# Mutating a minibinder against ribosomal protein bL9

The target was large ribosomal subunit protein bL9 from Picosynechococcus sp.

Target sequence: MSKRLQVVLNQDVRKLGNNGDLVEVAPGYARNYLLPQGIASLATPGILRQVEQRREKERQRLLAELQDAEARKVALKTVGKLIIRKQVGEENQIFGTVTTQDVADAIKERAGQDVDRRGITLPEIGKTGSYEAQVKLHPEVTATVQFDVIPL

Starting binder: SEGGSEGEREERRQRRARILRRKINILLKRASRLADQNQRRPSRRIARALMRTLAMIMILIRMAKALS

Modelled complex:
Amino acid sequence: MSKRLQVVLNQDVRKLGNNGDLVEVAPGYARNYLLPQGIASLATPGILRQVEQRREKERQRLLAELQDAEARKVALKTVGKLIIRKQVGEENQIFGTVTTQDVADAIKERAGQDVDRRGITLPEIGKTGSYEAQVKLHPEVTATVQFDVIPL
Amino acid sequence: SEGGSEGEREERRQRRARILRRKINILLKRASRLADQNQRRPSRRIARALMRTLAMIMILIRMAKALS
Repeated sequence: MSKRLQVVLNQDVRKLGNNGDLVEVAPGYARNYLLPQGIASLATPGILRQVEQRREKERQRLLAELQDAEARKVALKTVGKLIIRKQVGEENQIFGTVTTQDVADAIKERAGQDVDRRGITLPEIGKTGSYEAQVKLHPEVTATVQFDVIPL
Repeated sequence: SEGGSEGEREERRQRRARILRRKINILLKRASRLADQNQRRPSRRIARALMRTLAMIMILIRMAKALS
């Protein structure tokens, strides 16, 4: 049996493992590099407990962000259709187009939410009418907002 | 092994946070059902229940963030 040292990684290490992983390494590697630089800690029960507590805290933080986004998605459903007003010419043609800023502003005005314009996806809009936009609230949560484009 | 009161306090905070997040998830499922019902057949009663549910969710989320 090779003489290996068990360590818990305190950060992601390429080709070795992720933060919190229990890994076996050569003793020289651990003693001369991983341990002195704080990249890993000896796998004592206390260290393992601390790492698990830290990972659980991070999981809870990520879940909170997801739940916040899901709540915002449901809240956006409650406001009904948004209203975007544009100058109109002949045959319901609008001057210009509807921008992501227009949608973000409408969401702020109607729902009181700040959304990132970069996460808003719109079709090309040249006429009055009813349209939908997709609003990315979180990498895993996208809301669909409905809006009417009407004359000033 | 870290057996002091600091580890116990962190574990209690994490347990409280998990309880709140579970309640939030239950309320989110309810809010989603109410929103779908109101969208299909608009109702002032359903809309008010939805708004109360969302308000509670937001309060619980703020509490859970304070524990993090």

All structures and outcomes here were computed predictions, not laboratory measurements.

## Round 1: R21A/L54Q

R21A/L54Q made the starting design a far poorer predicted binder. In binder helix 1, R21 had hydrogen-bonded to target Q60 and lain along L63, A64 and Q67. In helix 2, L54 had covered target V74 and A75. The variant could not be placed reliably, perhaps because both mutations removed nonpolar surface. The starting design remained the incumbent.

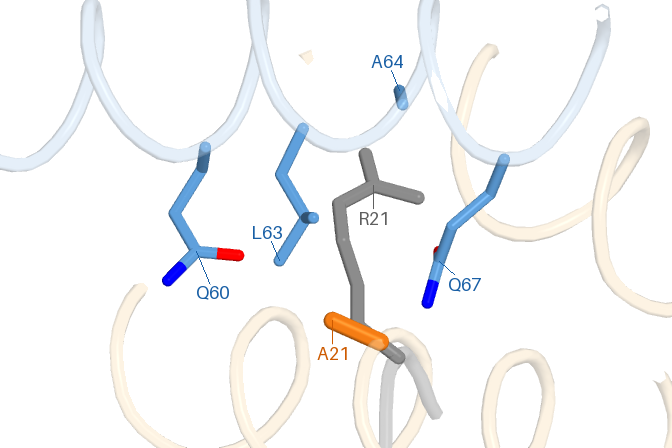
R21A overlaid on the earlier pose, with the old side chain gray, the new one orange, and target Q60, L63, A64 and Q67 blue. In every panel, a dashed line is a polar contact in that particular model; the text goes by what most predictions agree on, which may be fewer bonds.

## Round 2: N25E

With N25E, predicted affinity was essentially unchanged, and the mutation was dropped. Asparagine and glutamate both only grazed target Q67 from helix 1, suggesting that this position was too peripheral for the added charge to matter.

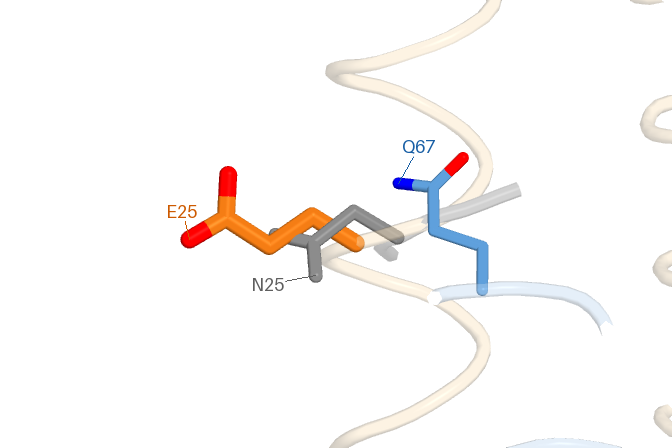
N25E beside target Q67.

## Round 3: N25S/D36W

The modelled interaction got much weaker with N25S/D36W. Serine stayed at the fringe of target Q67, while tryptophan gave up D36's salt bridge to target K77 and found no lasting partner. Binder A35 also lost K77, and binder R21 its hydrogen bond to Q60. The broken charge pair was the likelier cause, though D36W was never tested alone.

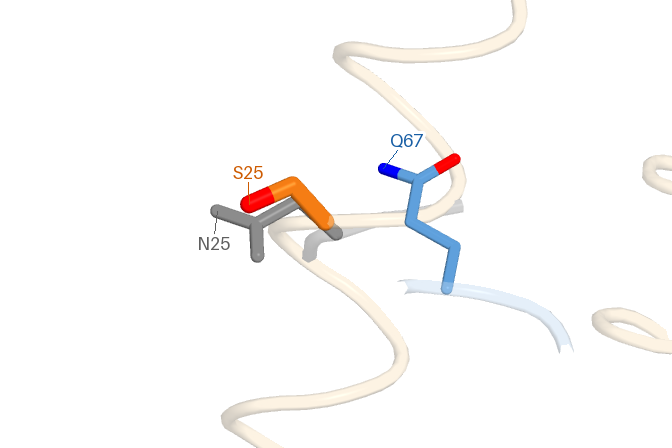
N25S beside target Q67.

## Round 4: Q14I

Q14I was predicted to boost binding and became the incumbent. In helix 1, glutamine had hydrogen-bonded to the backbone of target Q53 and touched E56. Isoleucine nestled against Q53, E56 and K57, with a backbone hydrogen bond to Q60. Binder E10 gained a salt bridge to K57, although binder R21 lost its hydrogen bond to Q60. Long polar side chains have hydrocarbon stems, which may have suited isoleucine.

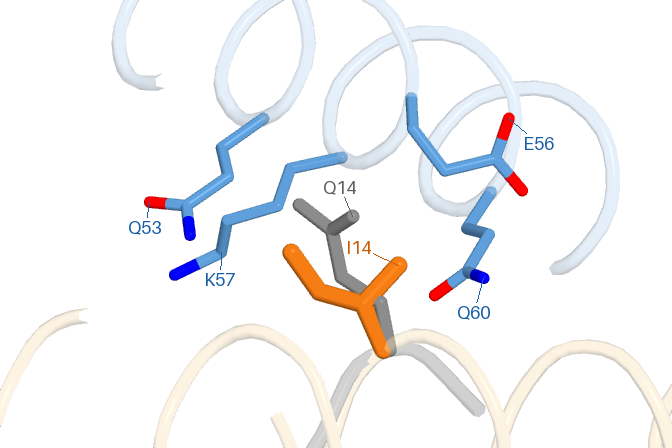
Q14I among target Q53, E56, K57 and Q60.

## Round 5: G7A/E10V

Predicted affinity was lower for G7A/E10V, early in helix 1. Alanine preserved the backbone hydrogen bond to target Q53. Valine leaned on Q53 but could not replace E10's salt bridge to target K57, a plausible source of the decline.

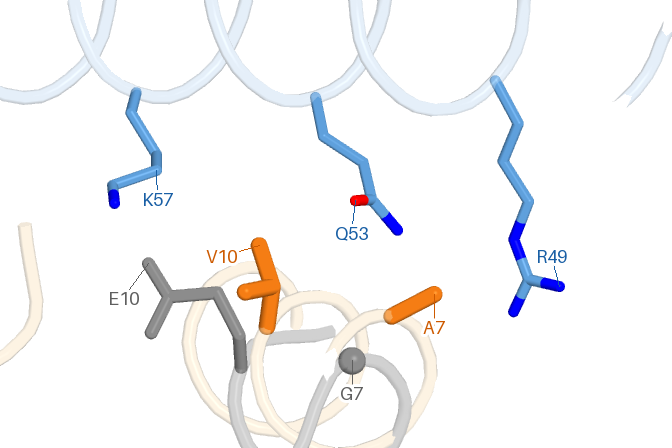
G7A/E10V with target R49, Q53 and K57.

## Round 6: R21E/A31I

R21E/A31I left predicted binding about level, so the incumbent stayed. Glutamate kept target L63, lost A64 and formed a salt bridge with R59. Isoleucine made fuller contact with target V74 than alanine had, while binder R18 ended up near the like-charged R59. Gains and losses may have cancelled, but arginine was evidently not essential at position 21.

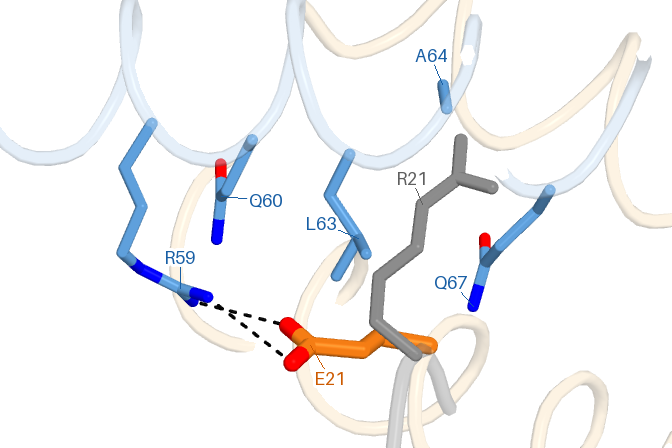
R21E with target R59, Q60, L63, A64 and Q67.

## Round 7: I14L/I57K

I14L/I57K was predicted to diminish binding sharply, and no trustworthy complex emerged. Leucine branches differently and may have fitted poorly where I14 met target Q53, E56 and K57. Binder I57 had only skimmed target A71, so lysine might instead have disturbed packing between the binder's own helices.

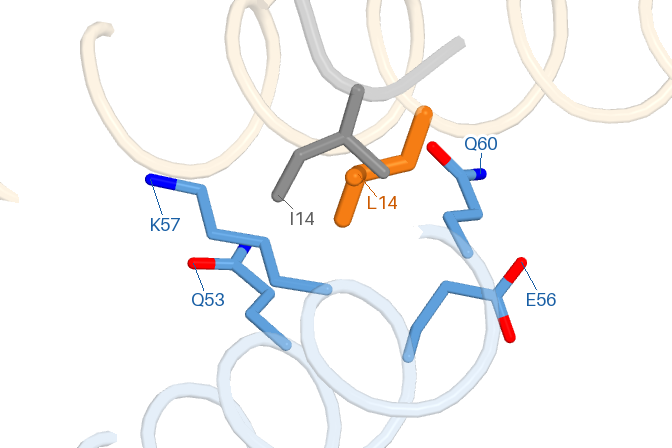
I14L with target Q53, E56, K57 and Q60.

## Round 8: L28Y

L28Y alone gave a much poorer predicted binder. The helix 1 leucine had sat against target Q67, E70 and A71, where the small alanine probably left a shallow hollow. Tyrosine's ring and hydroxyl may not have fitted there, though the variant's placement was too uncertain to tell.

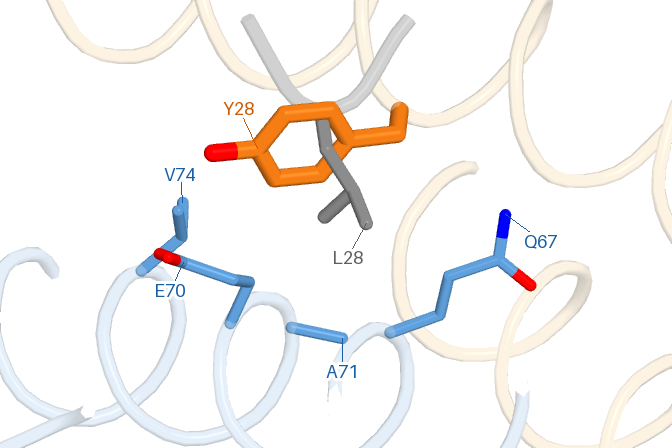
L28Y with target Q67, E70, A71 and V74.

## Round 9: S32W/K65R

S32W/K65R weakened the modelled interaction. Serine had scarcely reached target V74, whereas tryptophan spread across K73, V74 and K77. In helix 2, arginine retained the salt bridge to target D68. However, the bridge from binder D36 to K77 disappeared, as did binder M51's contact with T78. The bulky ring may have displaced more useful interactions than it added.

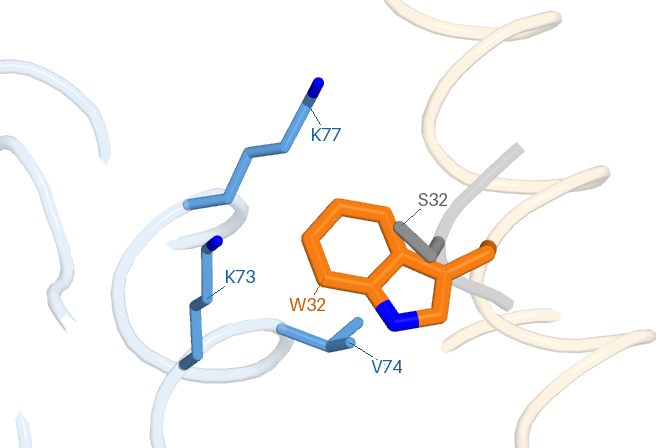
S32W with target K73, V74 and K77.

## Round 10: I24N/M58V

Predicted affinity was far lower after I24N/M58V. Asparagine largely gave up isoleucine's contact with target Q67, and the shorter valine in helix 2 lost methionine's faint touch on target A71. Binder K65's salt bridge to D68 also went. Trimming nonpolar side chains on both helices may have loosened the whole interface.

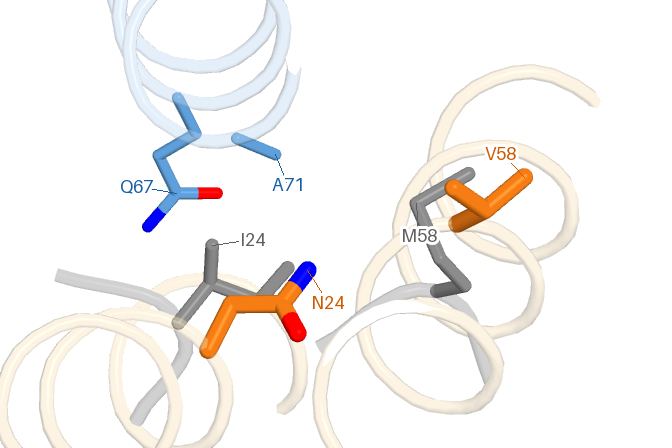
I24N/M58V with target Q67 and A71.

## Round 11: E10I/L28R

The E10I/L28R variant was a far poorer predicted binder, without a dependable bound model. Isoleucine removed the charge that had paired with target K57, and arginine put a long, charged side chain into leucine's seat by target Q67, E70 and A71. Either could have been responsible.

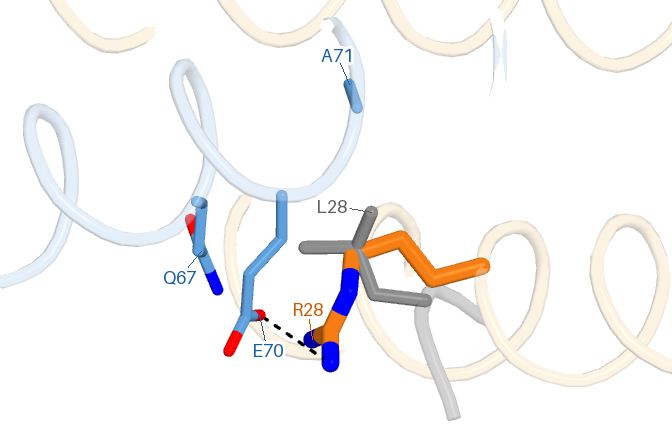
L28R with target Q67, E70 and A71.

## Round 12: E11D

E11D made little difference to predicted affinity and was not kept. In helix 1, glutamate had rested against target R49 and Q53, while aspartate formed a salt bridge to R49 and a hydrogen bond to Q53. Polar bonds compete with water, which may explain why they brought no net gain.

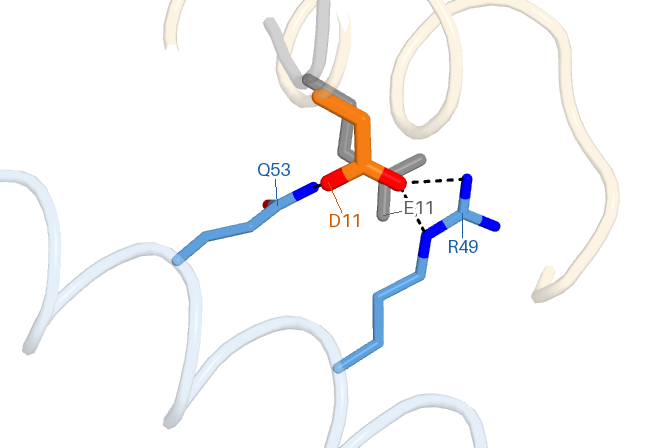
E11D with target R49 and Q53.

## Round 13: L28F

With L28F, the modelled interaction got weaker. Phenylalanine met the same target residues as leucine: Q67, E70 and A71. Binder M51 gained contacts, but binder I14 lost target E56 and Q60, and binder R21 lost A64. The ring seemed to fit only by shifting helix 1, although it cost less than tyrosine had.

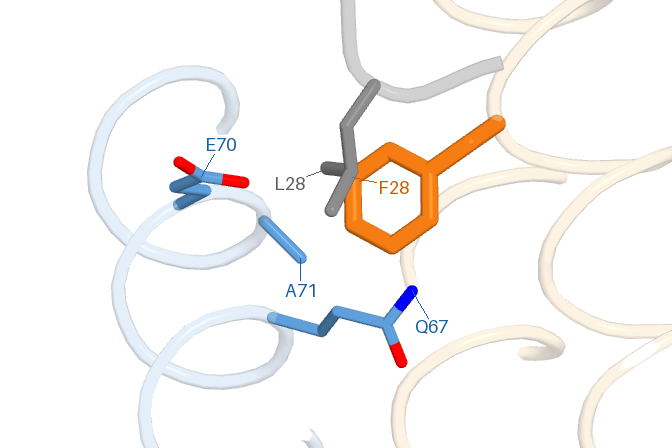
L28F with target Q67, E70 and A71.

## Round 14: I14Q/N25S

Predicted binding held roughly steady with I14Q/N25S, and the incumbent was retained. Glutamine resumed its original contacts with target Q53 and E56, binder E10 lost its bridge to K57, and serine remained marginal at target Q67. Reversing Q14I might have been expected to hurt, and the contacts did not explain why this pair broke even.

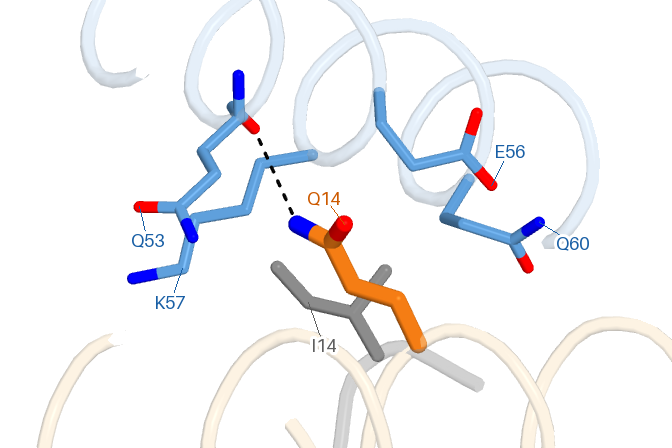
I14Q with target Q53, E56, K57 and Q60.

## Round 15: E10D/I14V

E10D/I14V lowered predicted affinity greatly. Each mutation preserved the chemistry but removed a carbon. Aspartate no longer bridged to target K57, and valine kept only target E56 among isoleucine's partners. Reach therefore appeared to matter on this stretch of helix 1, at one position or both.

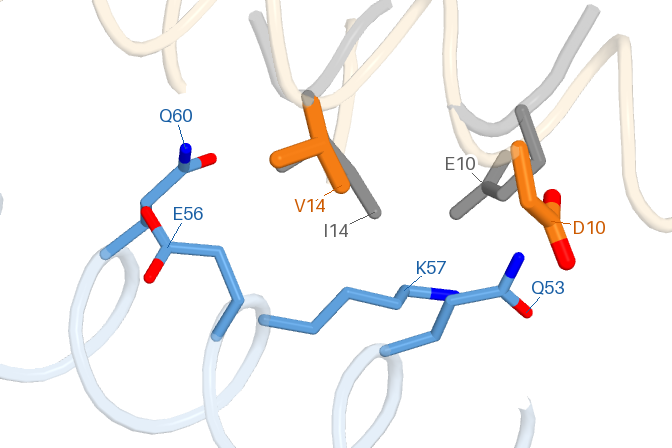
E10D/I14V with target Q53, E56, K57 and Q60.

## Round 16: R21H/I24Q

R21H/I24Q was predicted to diminish binding severely, leaving the binder's placement unresolved. R21 had lain along target L63 and A64, and both original residues had engaged Q67. A compact polar ring and an amide were perhaps poor substitutes for their aliphatic surfaces.

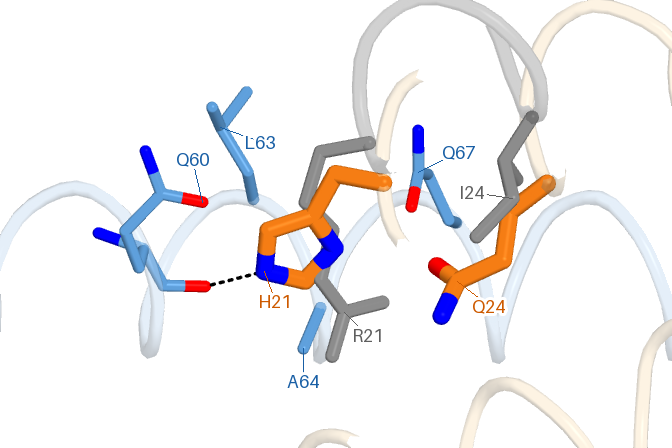
R21H/I24Q with target Q60, L63, A64 and Q67.

## Round 17: R21L/L50N

R21L/L50N gave a better predicted binder, which became the incumbent. Leucine at 21 covered target Q60, L63 and A64 and kept the backbone hydrogen bond to Q67, plausibly replacing arginine's hydrocarbon stem. In helix 2, asparagine maintained L50's contact with target T78 and added a hydrogen bond to it. Binder N38 also bonded to the T78 backbone, and binder M51 gained target A75 and V79. Neither mutation was tested alone, so the credit belonged to the pair.

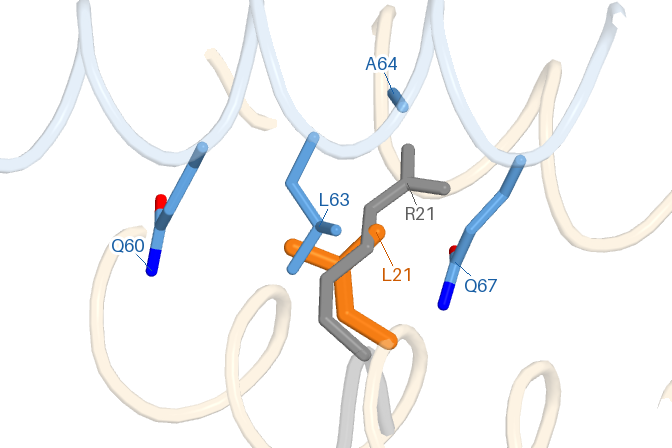
R21L with target Q60, L63, A64 and Q67.

## What this target wants from a binder

The best design carried Q14I/R21L/L50N, and its predicted affinity was far higher than that of the starting binder.

Final binder: SEGGSEGEREERRIRRARILLRKINILLKRASRLADQNQRRPSRRIARANMRTLAMIMILIRMAKALS

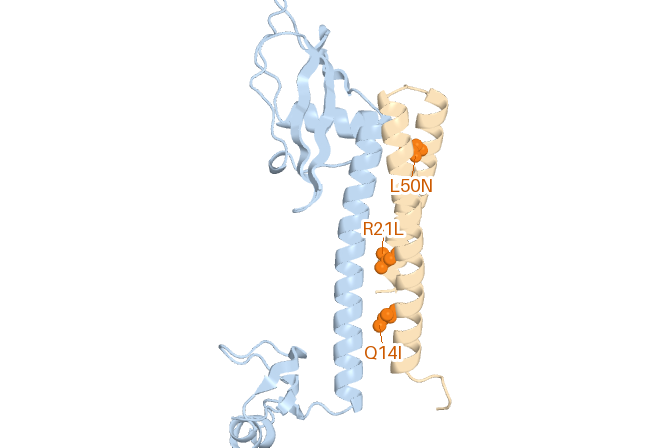
The final complex, with the target pale blue, the binder pale orange and the mutated side chains as orange spheres.

The predictions favored aliphatic side chains laid along the target's helical stretch from Q53 to V79. On binder helix 1, that meant isoleucine at 14 (though glutamine matched it alongside N25S), leucine at 21, isoleucine at 24 and, most clearly, leucine at 28. On helix 2, M51, L54 and M58 covered the target from A71 to V79.

Around this strip, the favored design had polar partners within reach: binder E10 for target K57, binder D36 for target K77, and binder N50 for target T78. The single mutations at binder positions 11 and 25 changed little.

The models disfavored aromatic rings at 28. With the caveat that the evidence came from paired mutations, they also argued against tryptophan near target K77, shortening binder residues 10 and 14, removing the charge at 10, alanine or histidine at 21, and polar replacements at 24, 54 or 57.